Side-chain changes in a nanobody against a CSD domain-containing protein

The target is a CSD domain-containing protein, or one domain of it: MDERETGVVKWFNDKKGYGFISRESGEDVFVHYTSIAGEGFRSLAEGERVEFTIKQDHKGQAAVDVRKL

The starting binder is a nanobody, numbered sequentially like the target: QGQLVESGGGLVQPGGSLRLSCADAGDFFDSAIMAWYRQAPGKERELVARIVGESLTTYADFVKGRFTISRDNAKSTLYLQMNSLKPEDTAMYYCARQEPTDAGSLATYWGQGTRVTVSA

In silico complex, binder last:
């Protein structure tokens, strides 16, 4: 299922290319820059509202198809 | 990757303090995201605190003001200082090392846990 959640970027490090998103409930979720949708420089800012889907697989969990709101 | 070994758990009265330690034999402790999780009987494992680098810390809402996560990179050791303990804090506490993967996910490696019991 491609259920979408909304959340707020807790922090994102441009040099490391990852960060975490605060969810309305539950644990903060990891986001890698390759999972940020859209054009231009793939980065997020602290406090930014985003929409995403959570992917869980054998290798781990992350937010995917992350879109700025 | 190394093994994670937790210690410092035990029985404590409400209002008491404990310091948990987690030794990590892994080669890349300095670059790892480190965290403490806990699991009470009948509940799901939940994040307590996370630390990235030396000082970027995150705490679960239930923790604010009572627990402090820290790390000593020279000793490859993660700490959780727990103060003002409550019966609700009774759980198995797990050390976790978290690493970004090439697939863009966050892999988590778990220790075996240390038991904390706060008796009313």
């Amino acid at each position: 299922m491609d259920e979408r959640e909304t959340g707020v970027v807790k922090w994102f490090n441009d040099k490391k290319g990852y960060g975490f998103i605060s969810r309305e409930s539950g644990e903060d979720v990891f986001v890698h820059y390759t999972s940020i949708a859209g054009e231009g420089f793939r980065s997020l800012a602290e406090g930014e509202r985003v929409e995403f889907t959570i992917k869980q697989d054998h290798k781990g969990q992350a937010a995917v198809d992350v879109r700025k709101l | 990757q190394g093994q994670l070994v937790e210690s410092g758990g035990g029985l404590v009265q409400p209002g008491g303090s404990l310091r948990l330690s987690c030794a990590d034999a892994g080669d890349f402790f300095d670059s790892a995201i480190m965290a403490w999780y806990r699991q009470a009987p009948g509940k799901e494992r939940e994040l307590v605190a996370r630390i990235v680098g030396e000082s970027l810390t995150t705490y679960a809402d239930f923790v604010k003001g009572r627990f402090t996560i820290s790390r000593d990179n020279a000793k490859s050791t993660l700490y959780l200082q727990m103060n003002s303990l409550k019966p609700e804090d009774t759980a198995m506490y797990y050390c976790a090392r978290q690493e970004p993967t090439d697939a863009g996910s966050l892999a988590t490696y778990w220790g075996q846990g240390t038991r904390v019991t706060v008796s009313a």

Every structure and binding outcome here is predicted by computer modelling rather than measured.

Problem: The first mutant changes binder leucine 56 to methionine and leucine 106 to tyrosine. Leu56 in CDR2 rests on target Trp11, while Leu106 in CDR3 lies against target Phe20 and Phe30 and shares a backbone hydrogen bond with Gln61. Is it true that these changes leave predicted binding unaffected?

Solution: No, predicted binding drops sharply, and the starting design remains the running best. The model finds no reliable bound arrangement. Tyrosine may be too bulky beside the two phenylalanines, but either change could be responsible.

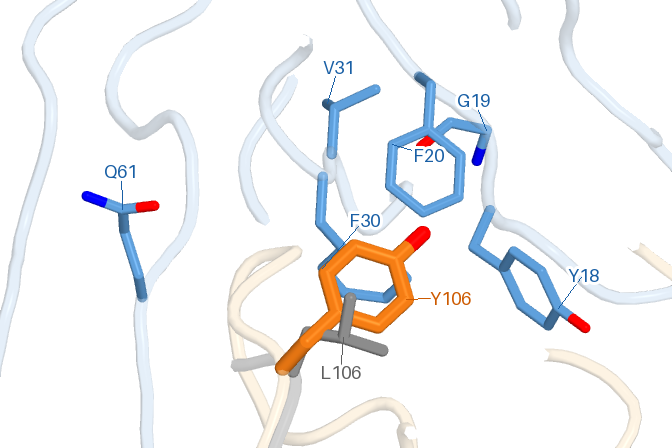
Leucine 106 to tyrosine is laid onto the earlier pose near target Phe20, Phe30 and Gln61, with the old side chain gray, the new one orange and target residues blue. In every panel, a dashed line is a polar contact in that particular model; the text follows the consensus of the predictions, so the two can differ.

Problem: What happens to binding with binder isoleucine 33 to serine and glutamine 98 to asparagine? Ile33 in CDR1 contacts target Tyr18 and Phe20, while Gln98 in CDR3 has no consistent partner.

Solution: It is predicted to fall steeply, so neither change is kept. The mutant cannot be placed with confidence. A plausible cause is that small, polar serine leaves the two aromatic rings without their hydrophobic cover.

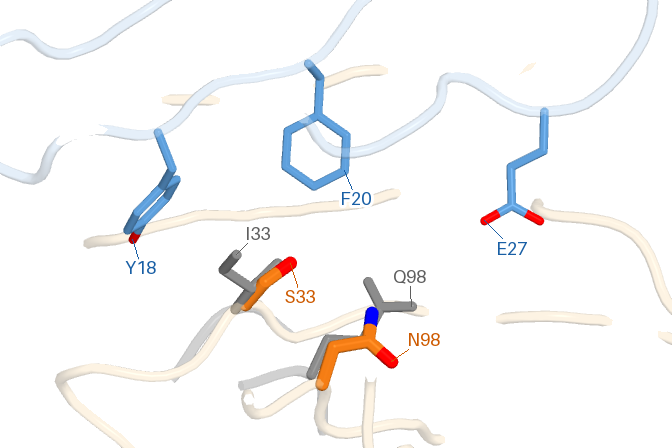
Isoleucine 33 to serine and glutamine 98 to asparagine are overlaid on the earlier pose with target Tyr18, Phe20 and Glu27.

Problem: Does changing binder arginine 50 to leucine and glycine 104 to arginine give better predicted affinity than the running best has? Arg50 in CDR2 leans on target Phe20 and forms a salt bridge with Glu27. Gly104 in CDR3 grazes target Phe30, His32 and Ala62.

Solution: No, predicted affinity is far poorer, and the pair is dropped. The new contacts are uncertain. Leucine cannot form the salt bridge, and arginine may not fit where glycine sits, so both may contribute.

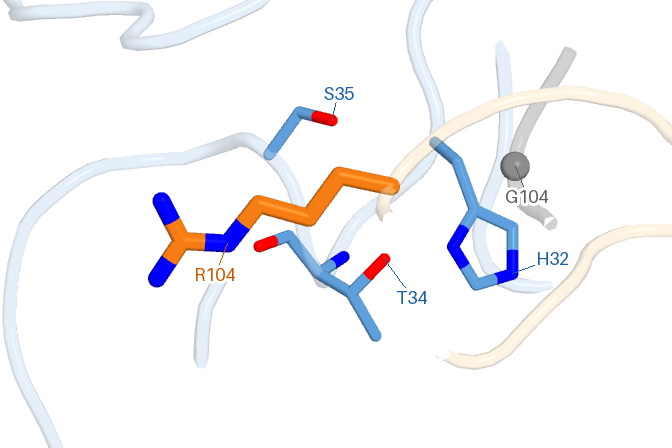
Glycine 104 to arginine is shown with target His32, Thr34 and Ser35.

Problem: How is the thermodynamic favourability of binding affected by binder arginine 50 to lysine, at the contact with target Phe20 and Glu27?

Solution: It goes down greatly in the prediction, so arginine stays. No dependable complex emerges. Positive charge alone seems insufficient: arginine's flat guanidinium group may be needed to lie against a ring while reaching a carboxylate.

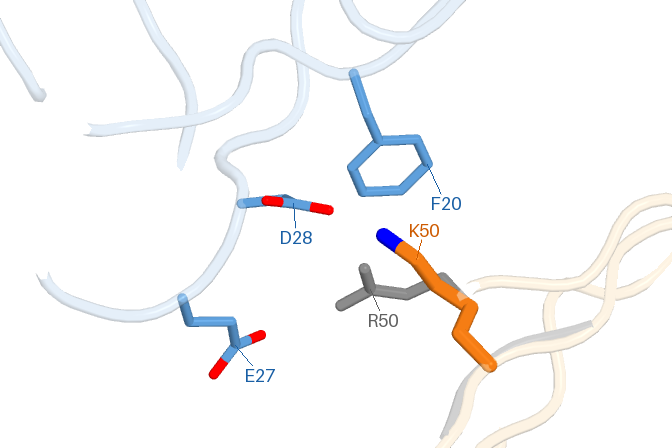
Arginine 50 to lysine is placed on the earlier pose beside target Phe20, Glu27 and Asp28.

Problem: Say we change binder glutamate 54 to aspartate, at a CDR2 position with no lasting target contact. Gain, loss, or no real change in binding?

Solution: No real change is predicted, and the running best stands. Aspartate finds no regular partner either, so shortening this acidic side chain probably matters little.

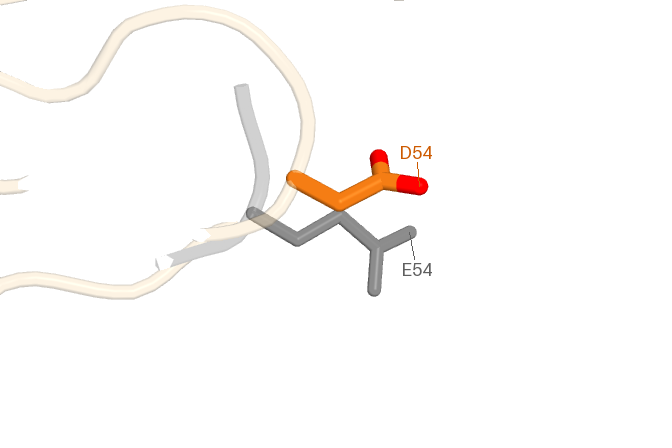
Glutamate 54 to aspartate is shown with no target residue near enough to draw.

Problem: Is it true that binder alanine 107 to aspartate leaves predicted binding unaffected? Ala107 in CDR3 only brushes target Lys59.

Solution: Yes, predicted binding is essentially unaffected, and the change is not adopted. Asp107 lies against target Lys59 and forms a salt bridge with it, while binder Thr58 loses contact with target Lys10. That loss, or the cost of stripping water from the charges, may cancel the benefit.

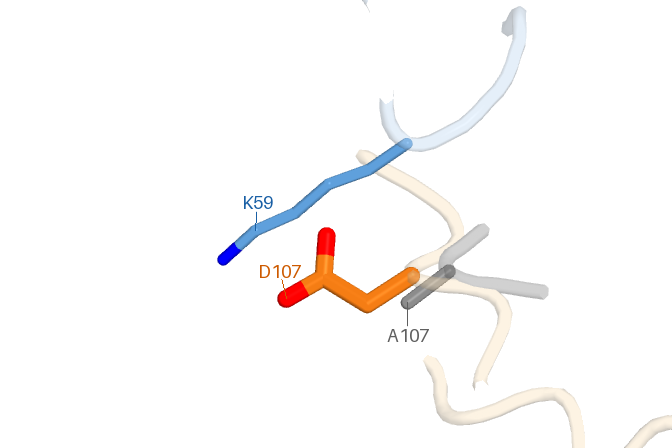
Alanine 107 to aspartate is shown beside target Lys59.

Problem: What happens to binding with binder glycine 104 to arginine alone, where glycine skims target Phe30, His32 and Ala62?

Solution: It is predicted to go down, so glycine stays. The model gives no trustworthy view of the new contacts. The loop may lack room for a long side chain here, or may need glycine's unusual backbone freedom.

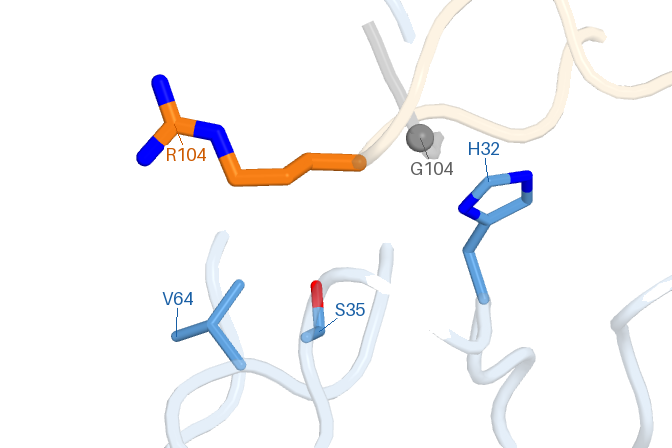
Glycine 104 to arginine appears with target His32, Ser35 and Val64.

Problem: Does binder isoleucine 33 to leucine, at the contact with target Tyr18 and Phe20, give better predicted affinity than the running best has?

Solution: No, predicted affinity is poorer, and isoleucine is retained. The mutant's placement is uncertain. Since the two residues match in size and are both hydrophobic, the shape of isoleucine, branched close to the backbone, probably suits these rings better.

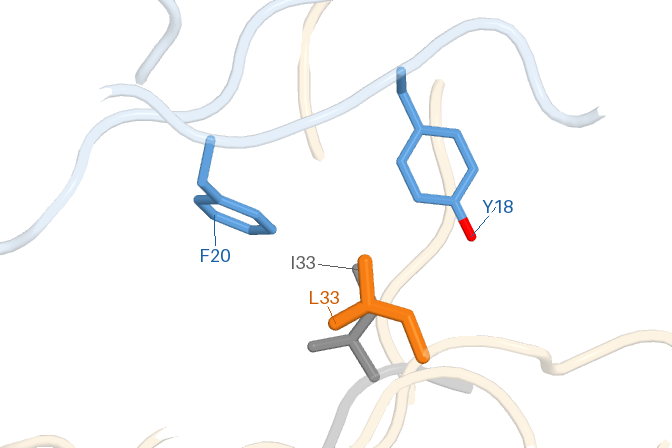
Isoleucine 33 to leucine is shown against target Tyr18 and Phe20.

Problem: How is the favourability of binding affected by binder alanine 107 to tyrosine, where alanine makes only glancing contact with target Lys59?

Solution: It is computed to go up, and this mutant becomes the running best. Tyr107 rests against target Lys59, and binder Arg50 gains a salt bridge with target Asp28. The ring probably offers the lysine's hydrocarbon stem a broader surface than alanine can.

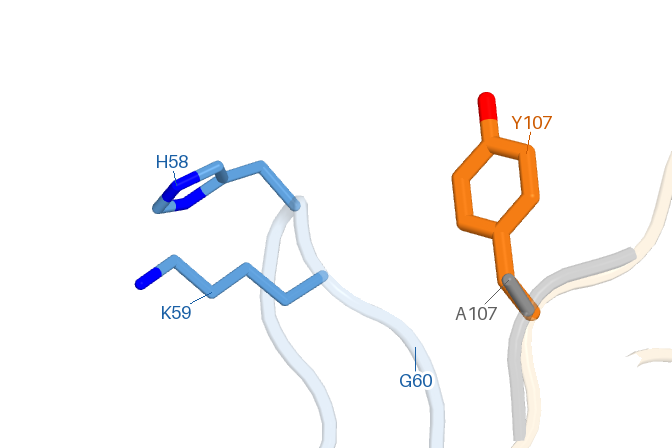
Alanine 107 to tyrosine is shown with target His58, Lys59 and Gly60.

Problem: Say we build alanine 103 to tyrosine and glycine 104 to arginine into the binder's CDR3. Ala103 has no stable contact, and Gly104 lightly touches target Phe30, His32 and Ala62. Gain, loss, or no real change?

Solution: A large predicted loss, and both are discarded. No convincing complex is found. The arginine is already unfavourable alone in the starting design, so it likely contributes, while the tyrosine's share is unclear.

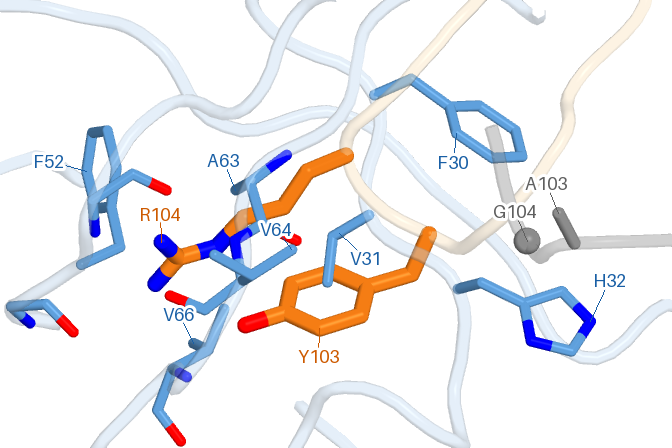
Alanine 103 to tyrosine and glycine 104 to arginine are laid onto the earlier pose near target Phe30, His32 and Val64.

Problem: Is it true that binder threonine 58 to leucine leaves predicted binding unaffected? Thr58 in CDR2 sits against target Lys10.

Solution: No, predicted binding drops, and threonine stays. Leu58 reaches target Trp11 and Phe20 as well as Lys10, but binder Arg50 loses its salt bridge with target Asp28. The larger side chain may disturb the arginine enough to outweigh the added packing.

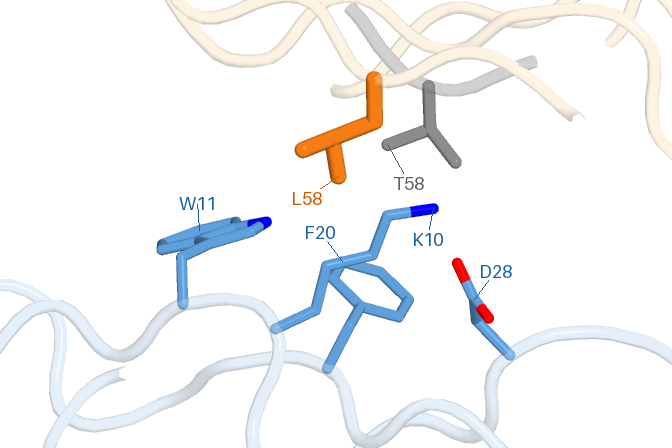
Threonine 58 to leucine is shown with target Lys10, Trp11, Phe20 and Asp28.

Problem: What happens to binding with binder leucine 106 to isoleucine? Leu106 nestles against target Phe20 and Phe30, its backbone hydrogen-bonded to that of Gln61.

Solution: It is expected to fall a long way, so leucine is kept. The model cannot settle on a bound position. Moving the branch toward the backbone may spoil both the fit against the rings and the hydrogen bond.

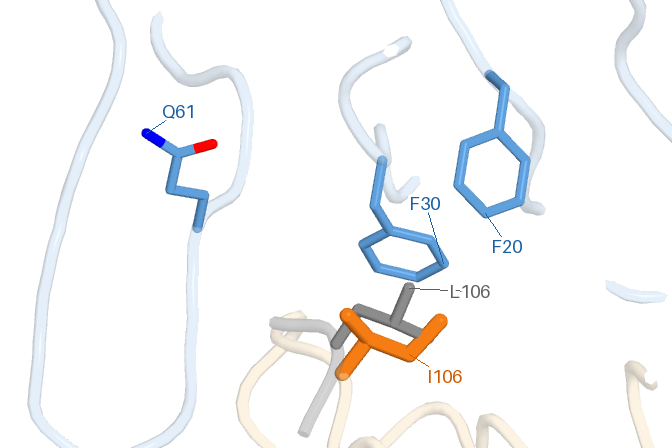
Leucine 106 to isoleucine appears beside target Phe20, Phe30 and Gln61.

Problem: Does changing binder alanine 32 to aspartate and leucine 56 to arginine give better predicted affinity than the running best has? Ala32 in CDR1 has no consistent partner, and Leu56 rests on target Trp11.

Solution: Yes, predicted affinity is better, and both changes join Tyr107 in the running best. Asp32 lies against target Lys16, forms a salt bridge with it and hydrogen-bonds to Tyr18. Binder Arg56 keeps the contact with target Trp11, while binder Thr58 parts from target Lys10. The new polar contacts are a plausible source of the gain, though neither change is tested alone.

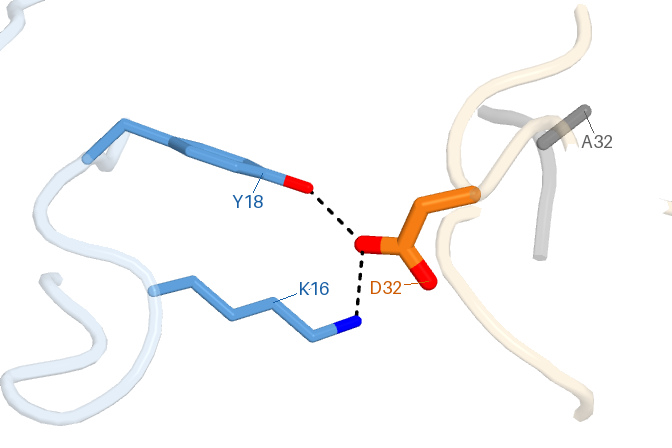
Alanine 32 to aspartate is shown with target Lys16 and Tyr18.

Problem: How is the favourability of binding affected by binder arginine 50 to glutamate and leucine 106 to valine? Arg50 meets target Phe20 and Glu27, and Leu106 meets target Phe20, Phe30 and Gln61.

Solution: It is computed to go down sharply, and neither is carried forward. Without a reliable structure, the likely explanations are that glutamate repels target Glu27 and that valine is too short to cover the rings.

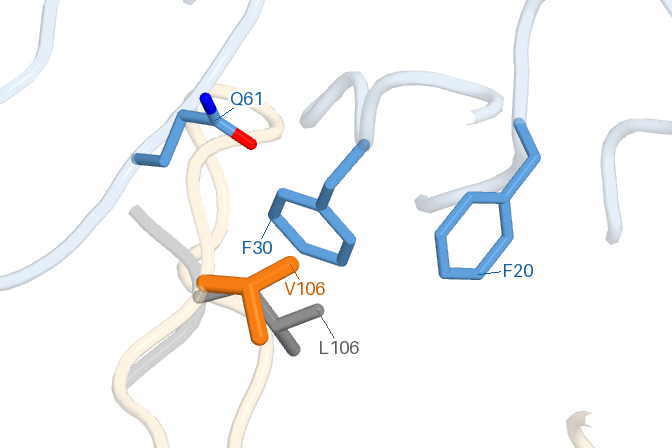
Leucine 106 to valine is overlaid on the earlier pose with target Phe20, Phe30 and Gln61.

Problem: Say we change binder valine 52 to leucine, where CDR2 presses on target Trp11. Gain, loss, or no real change in binding?

Solution: A large predicted loss, so valine remains. Leu52 still touches target Trp11 and adds Phe20, and binder Thr58 regains target Lys10. These contacts do not explain the result.

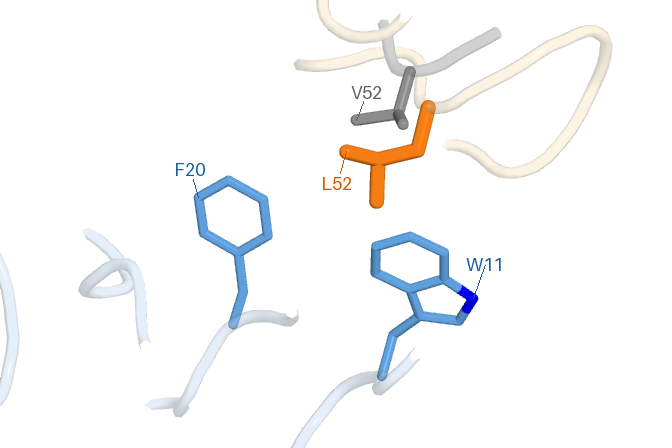
Valine 52 to leucine is shown against target Trp11 and Phe20.

Problem: Is it true that binder arginine 50 to phenylalanine and glycine 104 to leucine leave predicted binding unaffected? Arg50 engages target Phe20 and Glu27, while Gly104 grazes target Phe30, His32 and Ala62.

Solution: No, predicted binding drops steeply, and the running best holds. The bound arrangement is unresolved. Phenylalanine cannot pair with a negative charge and leucine may crowd the loop, but their effects cannot be separated.

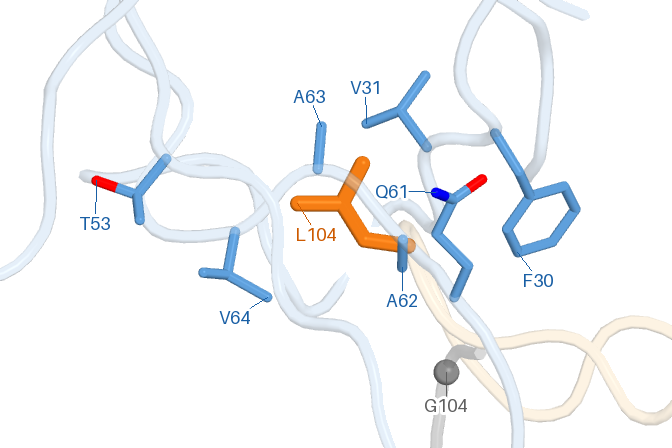
Glycine 104 to leucine is placed on the earlier pose near target Phe30, Gln61 and Ala62.

Problem: What happens to binding with binder glycine 104 to serine and tyrosine 107 to phenylalanine? Gly104 brushes target Phe30, His32 and Ala62, and Tyr107 lies against target Lys59.

Solution: It is predicted to fall greatly, and both changes are set aside. No contacts can be assigned with confidence. Even a small side chain may be unwelcome in place of glycine, although losing the tyrosine hydroxyl could also matter.

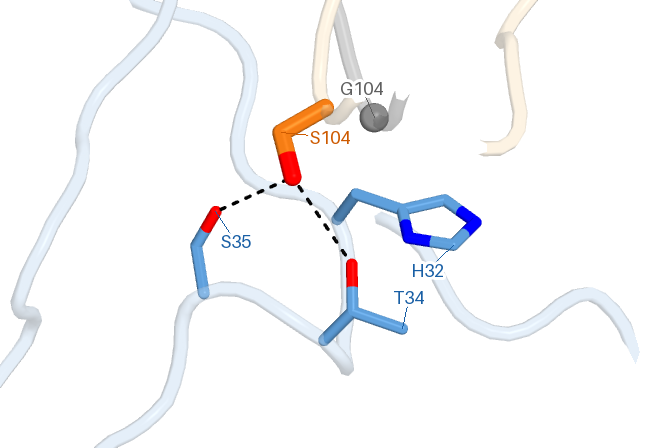
Glycine 104 to serine is shown with target His32, Thr34 and Ser35.

Problem: Does changing binder aspartate 32 to tyrosine and leucine 106 to phenylalanine give better predicted affinity than the running best has? Asp32 pairs with target Lys16 and Tyr18, and Leu106 contacts target Phe20, Phe30 and Gln61.

Solution: No, predicted affinity is far poorer, so neither is kept. The mutant has no dependable fit. Tyrosine gives up the charge that complements target Lys16, and phenylalanine may overfill the leucine's space.

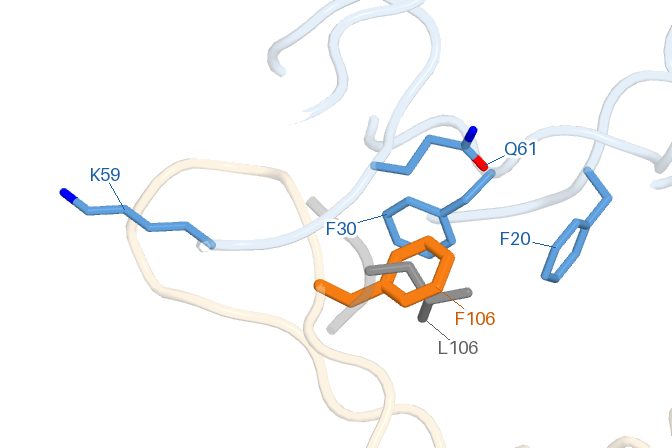
Leucine 106 to phenylalanine is laid onto the earlier pose beside target Phe20, Phe30 and Gln61.

Problem: How is the favourability of binding affected by binder serine 105 to leucine and tyrosine 107 to histidine? In CDR3, Ser105 touches target Gly60 and Tyr107 rests on target Lys59.

Solution: It is computed to go up, making this the running best. Leu105 spreads across target Lys55, Lys59, Gly60, Gln61 and Ala62. Binder His107 stays against target Lys59 and adds a hydrogen bond to its backbone. The broader packing, the new bond or both may account for the gain.

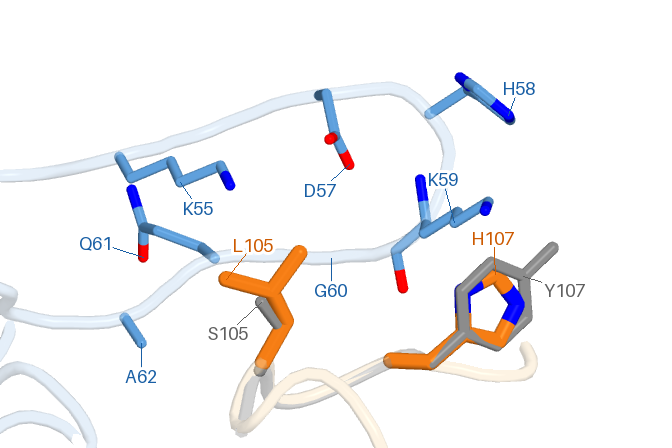
Serine 105 to leucine and tyrosine 107 to histidine are shown with target Lys55, Lys59, Gly60, Gln61 and Ala62.

This mutant is the best overall, with a confidently modelled interface and far better predicted binding than the start. Its net changes are alanine 32 to aspartate, leucine 56 to arginine, serine 105 to leucine and alanine 107 to histidine.

Its sequence is: QGQLVESGGGLVQPGGSLRLSCADAGDFFDSDIMAWYRQAPGKERELVARIVGESRTTYADFVKGRFTISRDNAKSTLYLQMNSLKPEDTAMYYCARQEPTDAGLLHTYWGQGTRVTVSA

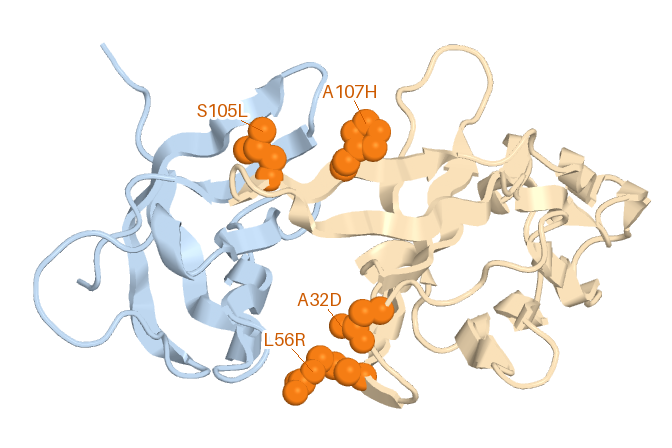
The whole final complex shows the target in pale blue, the binder in pale orange and the side chains that differ from the start as orange spheres.

The predictions favour a binder that covers the target's aromatic strands with closely fitted side chains. Binder Ile33 covers target Tyr18 and Phe20, binder Pro100 covers Tyr18 and Phe30, binder Leu106 covers Phe20 and Phe30, and binder Val52 and Arg56 cover Trp11. Binder position 50 favours arginine, which touches target Phe20 while pairing with Glu27, an acid also held by the binder's framework Tyr37 and Leu47.

At the edges, the predictions favour aspartate at binder position 32 facing target Lys16, leucine at 105 along the stretch around target Gly60, and a polar ring at 107 against target Lys59. The evidence for the aspartate, leucine and histidine comes only from paired changes.

They disfavour replacing binder Gly104 or Arg50, and even conservative swaps at binder Ile33, Val52 and Leu106. Extra bulk at binder positions 52 and 58 is also best avoided, since leucine at either touches more of the target yet lowers predicted binding.